The starting design is an 82-residue minibinder against an MD-2-related lipid-recognition domain-containing protein from Sophophora.

Target sequence (possibly one domain of the protein): MKYLLWISLLFIGESHGYVRLTNLKCESYDKSFVVFPECRLKVLGRGIIGANIHVKLLKLPINRMVVRFITYRKLNGYHPFLFNVSEEHCRVLRYPNRLRVFYYFYTAFMPFSNINHTCPYNDDIYIRNCTLDDRMFAKVPLPKGSYKLTLEMDDGVVNWISIINIHFEIDVD

Starting binder: MEKKKAKVLSFELDEDGLAVIELDVEGEEEPIKSHMLFPEVDEDGLLKTANAFPFNKDKEPFEVKAGRVRKLEDLVGKIVEV

Predicted starting complex, target first:
């Protein structure tokens, strides 16, 4: 018990940079499969921006979903930076591994979502008031700048079903 | 120009069990201490790459390319490509 209190104080440390969501865009390329009734940023408090996404799934149940996780850094335009990986979502959650990039960042989103189990999915997916905080970057610090995370989704065939683009800034002192 | 050599000086685990490696990188004034994350292995289970996240936030993350070892701690004393 006393170690938990000590660890909590250490995690409040100021060695990490400021991170802030700046834009959110969701696009469906197959409206018979998925639509986005909500996809927006909300001001939750002073300097706190949360992402809100409603993923309405029209072809249930979902037993397979391939997600491509791509990061970009903005210089003169957005350029590929660091990550470009594809994972089958159900497998990633069935076999947790924090050393895999997709699972690592999934744990940052999970507390704000109903994605707390592997497949099948029998209902819509919700992300509610999802915030970024410095602790998710504690082991993966990024240089000051503007970034984009792209999530591309398909059903395991060579068709794109939807894309979610998340823009954020890293602003260190 | 694009490929540099680095000598792996040390390996340790942090308080959460994550790998920390110190690299003596060609052209750098001081060794670079980094968390090493997201290892990829080949079909034989041999390490191909991993990402280095320097403790110094002024340095960009970079890829470390290695071969013929199974785990990051086996890199100590070896030359890798960055």
């Amino acid at each position: 018990m006393k170690y938990l209190l000590w660890i909590s104080l250490l995690f409040i440390g100021e060695s990490h940079g400021y991170v802030r969501l700046t834009n959110l865009k969701c696009e469906s390329y197959d409206k018979s499969f998925v639509v986005f009734p909500e996809c927006r940023l909300k001001v939750l408090g002073r300097g706190i921006i949360g992402a809100n996404i409603h993923v309405k799934l029209l072809k249930l149940p979902i037993n397979r979903m391939v997600v491509r996780f791509i990061t970009y850094r903005k210089l003169n335009g957005y350029h590929p930076f660091l990550f470009n990986v594809s994972e089958e979502h159900c497998r990633v959650l069935r076999y947790p591994n924090r050393l895999r990039v997709f699972y690592y960042f999934y744990t940052a989103f999970m507390p704000f979502s109903n994605i707390n189990h592997t497949c099948p999915y029998n209902d819509d997916i919700y992300i509610r008031n999802c915030t970024l905080d410095d602790r998710m970057f504690a082991k993966v610090p990024l240089p000051k700048g503007s970034y984009k995370l792209t999530l591309e989704m398909d059903d395991g065939v060579v068709n794109w079903i939807s894309i979610i683009n998340i823009h954020f800034e890293i602003d260190v002192d | 120009m694009e490929k540099k050599k680095a000598k792996v000086l040390s390996f340790e685990l942090d308080e959460d069990g994550l790998a920390v490696i110190e690299l003596d990188v060609e052209g750098e004034e001081e060794p670079i201490k980094s968390h090493m994350l997201f290892p990829e292995v080949d079909e034989d289970g041999l390490l191909k790459t991993a990402n280095a996240f320097p403790f110094n936030k002024d340095k960009e993350p970079f890829e470390v390319k290695a071969g013929r070892v199974r785990k990051l701690e086996d890199l100590v004393g070896k030359i890798v490509e960055v």

The structures and binding effects here are all computed, and would need experiments to confirm them.

The binder's Asp14, Glu15 and Asp16 form salt bridges with target Lys139, which also lies against binder Leu18, His35 and Leu37. Binder Phe38 reaches from a loop into a largely hydrophobic patch of target Phe83, Leu99, Arg100, Val101, Tyr104 and Val140. Nearby, binder Phe53 rests on target Leu82 and Val140, and binder Glu60 pairs with target Arg73.

## Mutant 1: G17S

G17S scores far below the starting design. Binder Gly17, in the second strand, only grazes target Arg98, and with serine there the complex cannot be modelled reliably. Glycine may allow a backbone shape or close approach that serine cannot, though the contacts don't settle this.

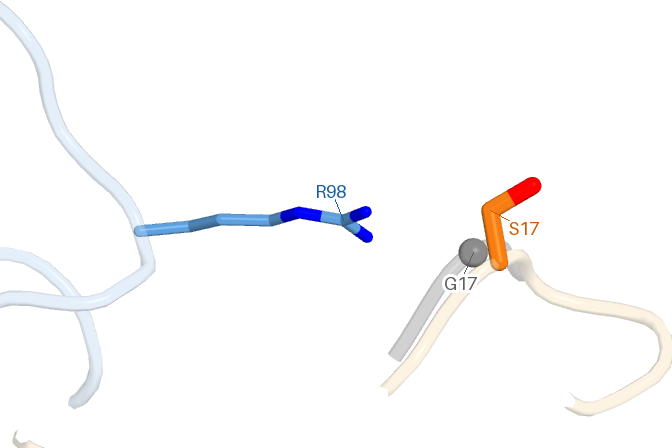
G17S overlaid on the earlier pose near target Arg98, with the old side chain gray, the new one orange and target residues blue. Throughout, dashed lines are the polar contacts of just the one model drawn; the description keeps to bonds found in a majority of the models.

## Mutant 2: F53M

With F53M, predicted affinity is much lower. The binder's ring, on the fourth strand, lies against target Leu82 and Val140, while the mutant has no dependable binding mode. Methionine is hydrophobic too, but its flexible chain may be a poor substitute for a flat, rigid surface.

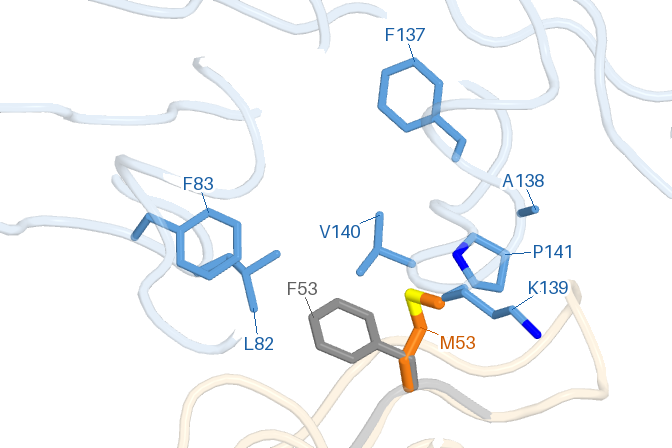
F53M superimposed on the earlier pose, with target residues including Leu82, Phe83 and Val140.

## Mutant 3: P39L

P39L is expected to hurt badly. Binder Pro39 touches target Leu99, and leucine leaves the docking uncertain. Its extra bulk may fit poorly in this loop, or the loop may miss proline's rigidity.

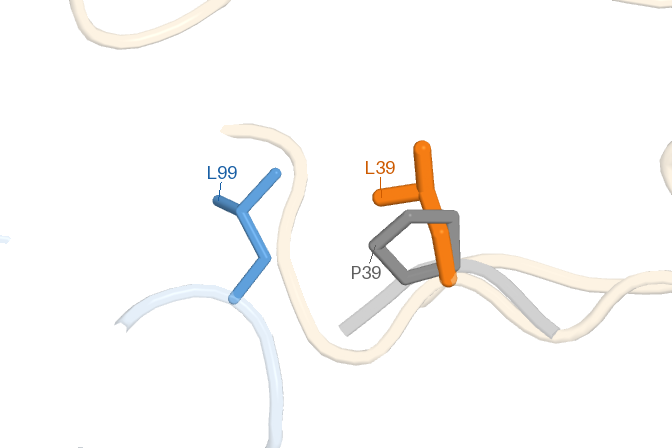
P39L near target Leu99, overlaid on the earlier pose.

## Mutant 4: L37N

L37N is far inferior by the score. Binder Leu37, in the third strand, leans on target Lys139, and the asparagine version finds no convincing placement. A polar amide probably suits the lysine's hydrocarbon stem and the surrounding nonpolar surface poorly.

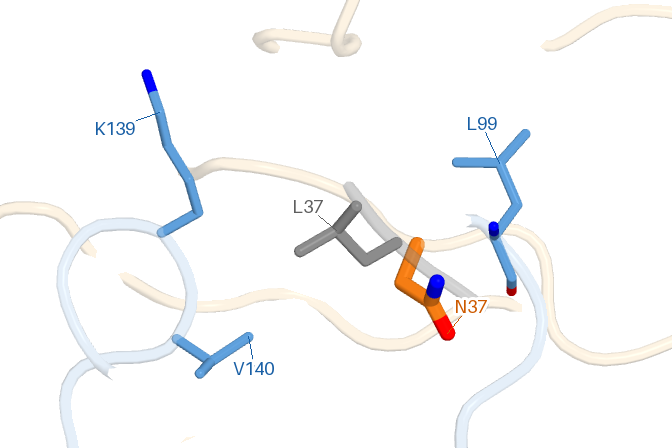
L37N placed on the earlier pose, with target Leu99, Lys139 and Val140.

## Mutant 5: F53V

Predicted affinity is far lower for F53V. The binder's contact with target Leu82 and Val140 gives way to an unreliable model. Valine suits a strand but is probably too short to replace the ring.

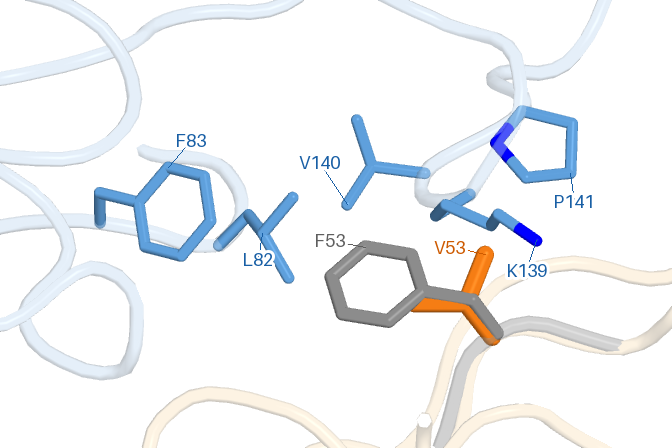
F53V overlaid on the earlier pose, among target residues including Leu82 and Val140.

## Mutant 6: E40K

E40K scores well below the running best, which is still the starting design. Binder Glu40, in a loop, merely brushes target Arg100, yet the mutant has no trustworthy pose. Bringing a positive charge toward that arginine could plausibly cause repulsion.

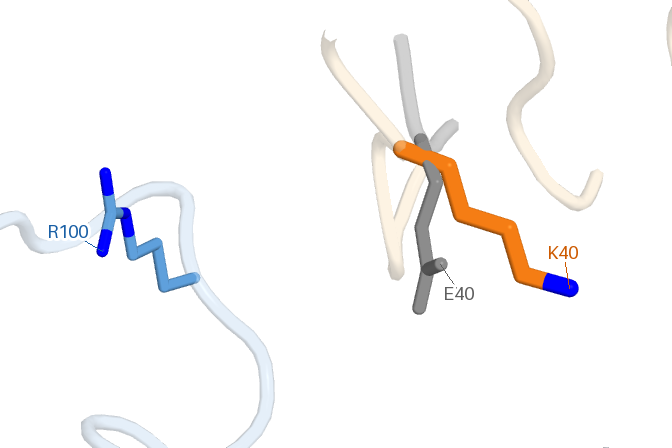
E40K beside target Arg100.

## Mutant 7: D14L

The D14L mutation is expected to hurt a great deal. Binder Asp14, in the first strand, forms a salt bridge with target Lys139 that leucine cannot make, and no clear binding mode emerges. The neighbouring acids apparently cannot compensate.

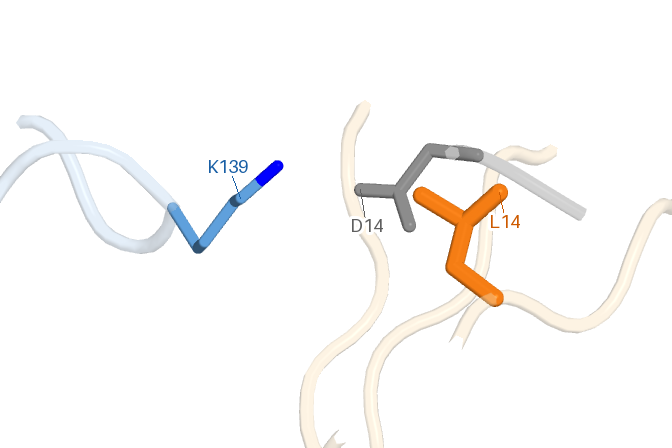
D14L and target Lys139, superimposed on the earlier pose.

## Mutant 8: F53A

F53A gives a much lower predicted affinity, and its position on the target is uncertain. Cutting the binder's ring back to a methyl likely leaves a gap over target Leu82 and Val140.

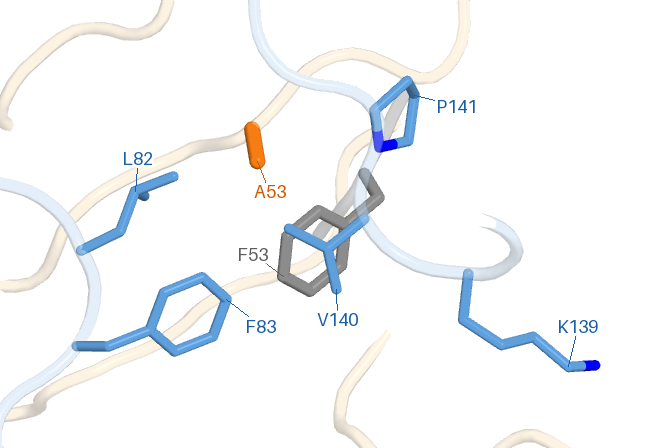
F53A with target Leu82, Phe83, Lys139, Val140 and Pro141.

## Mutant 9: F38L

F38L scores about level with the running best and is not kept. Binder Leu38 still touches target Leu99 and Arg100 but gives up the ring's packing against Phe83, Val101, Tyr104 and Val140. Its backbone now hydrogen-bonds to that of target Leu99 and Val101.

Binder Leu18 shifts from target Arg98 to Tyr104, binder Leu37 shifts from target Lys139 to Val101, and binder His35 hydrogen-bonds to the target's Lys139 backbone. Gains and losses seem to cancel.

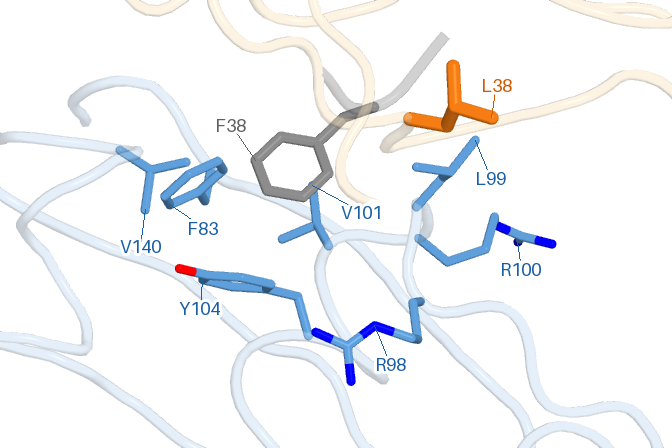
F38L with target residues including Leu99, Arg100, Val101 and Tyr104.

## Mutant 10: E15W

By the score, E15W is greatly inferior. Binder Glu15 pairs with target Lys139 from a loop, whereas the tryptophan mutant cannot be placed with confidence. The lost charge, the added bulk or both could be responsible.

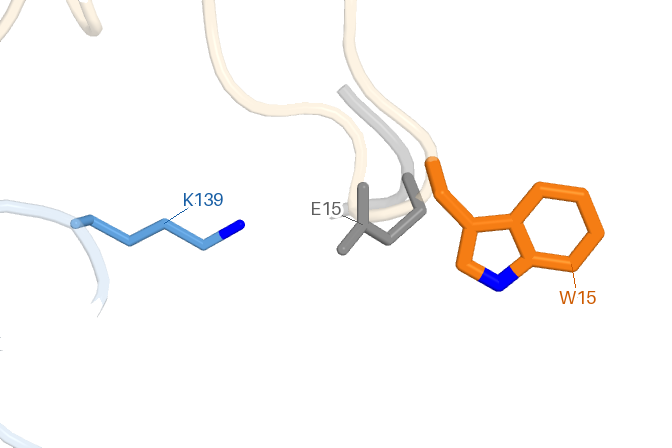
E15W overlaid on the earlier pose beside target Lys139.

## Mutant 11: E63K

E63K has a higher predicted affinity and becomes the running best. Neither glutamate nor lysine at this spot in the binder's fifth strand makes lasting contact with the target, so the contacts don't explain the gain.

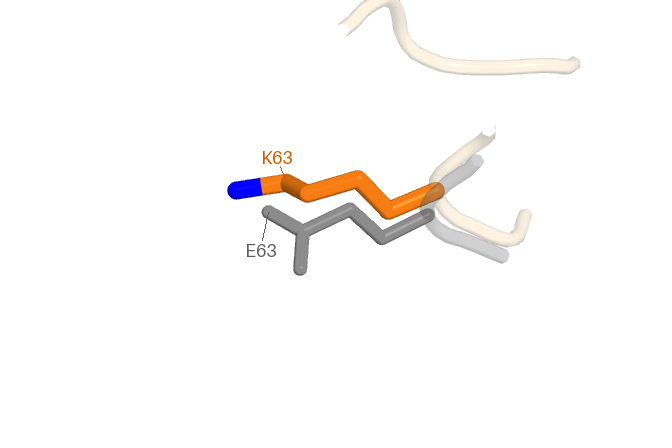
E63K, with no target residue close enough to be drawn.

## Mutant 12: F38I

Added to E63K, F38I scores far above the running best and is carried forward. In this background, binder Phe38 covers the hydrophobic patch and already has a backbone hydrogen bond to target Leu99. Ile38 keeps that bond, adds one to the target's Val101 backbone, and rests only against target Arg100. Binder Leu18 gains target Tyr104, binder His35 bonds to the target's Lys139 backbone, and binder Leu37 moves from target Lys139 to Leu99.

Leucine makes the same backbone bonds with no net gain, so they cannot be the whole explanation. Isoleucine's beta-branching favors an extended backbone and may hold the pairing better, although only isoleucine is tested alongside E63K.

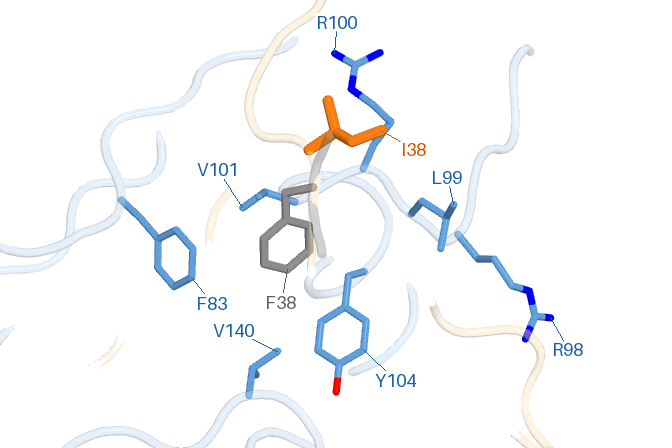
F38I with target residues including Leu99, Arg100, Val101 and Tyr104.

## Mutant 13: F53Y

F53Y is expected to hurt severely. Binder Phe53 by now sits against target Phe83 as well as Leu82 and Val140, and tyrosine yields no credible pose. The added hydroxyl may be too bulky or too polar here. Together with methionine, valine and alanine, this suggests a site that selects for shape as well as hydrophobicity.

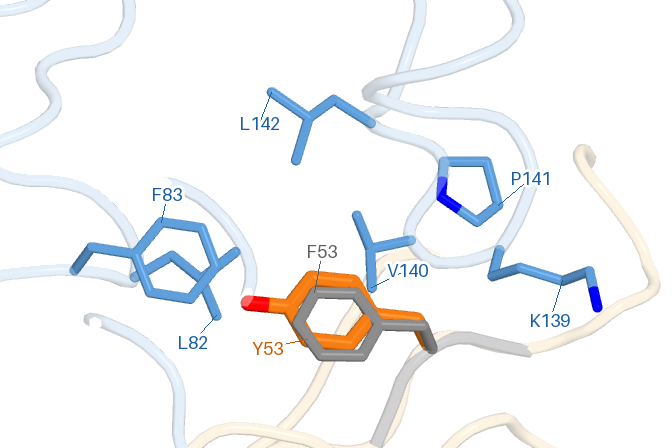
F53Y superimposed on the earlier pose, with target residues including Leu82, Phe83 and Val140.

## Mutant 14: N51I

N51I is superior by the score and joins E63K/F38I in the running best. Binder Asn51, in the fourth strand, touches target Leu82, and isoleucine reaches both Leu82 and Phe83. A nonpolar, strand-favoring side chain probably extends the hydrophobic surface beside binder Phe53.

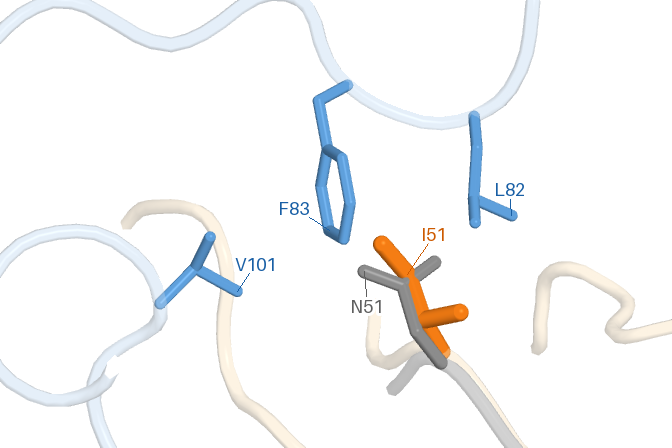
N51I with target Leu82, Phe83 and Val101.

## Mutant 15: P39D

Predicted affinity is essentially unchanged with P39D, so proline stays. Binder Pro39 now rests on target Val101, while aspartate only skims target Val85, Arg100 and Val101. Binder Ile38 gains contact with target Leu99 as binder Ala19 loses it. Proline is thus not essential in this background. The earlier P39L result may reflect leucine's bulk or the different interface around binder Phe38.

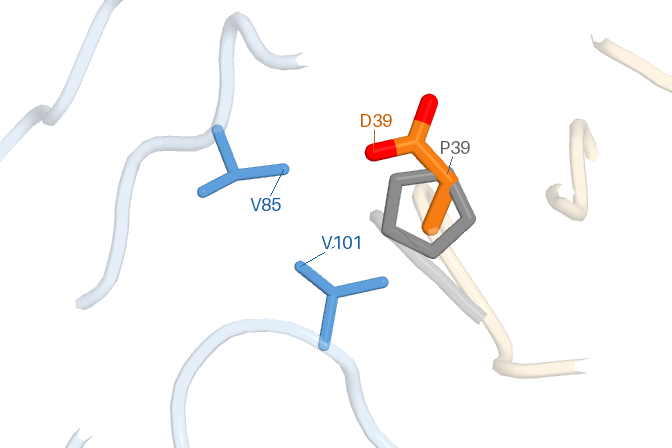
P39D near target Val85 and Val101.

## What the target wants

The best design overall is F38I/N51I/E63K, which scores far above the start and has a confidently modelled interface.

Final binder: MEKKKAKVLSFELDEDGLAVIELDVEGEEEPIKSHMLIPEVDEDGLLKTAIAFPFNKDKEPFKVKAGRVRKLEDLVGKIVEV

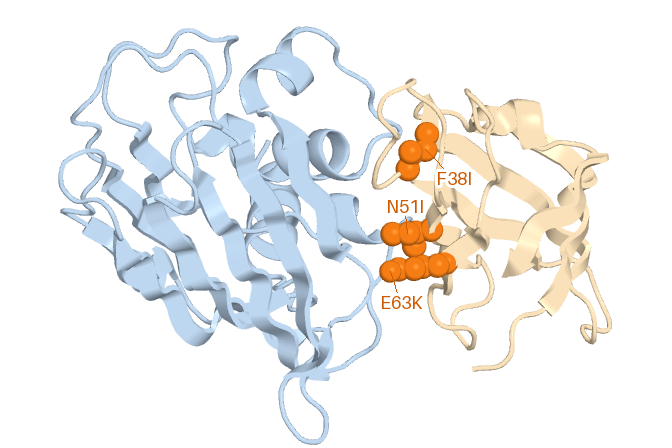
The final complex, with the target pale blue, the binder pale orange and side chains that differ from the start as orange spheres.

The predictions favor a binder that surrounds target Lys139 with acids, here Asp14, Glu15 and Asp16. They favor backbone pairing with target Leu99 and Val101, best achieved with isoleucine at binder position 38, beside a hydrophobic Leu37. Over target Leu82, Phe83 and Val140 they favor nonpolar cover from binder Ile51 and Phe53, and no replacement tried for that ring comes close. Binder Lys63 is preferred for reasons that remain unclear, while the salt bridge from binder Glu60 to target Arg73 persists but is untested.

On the binder, the predictions argue against bulky uncharged residues at 14 or 15, serine in place of Gly17, a polar residue at 37, leucine at 39, and a positive charge at 40 near target Arg100. All of these are tested only in the starting design.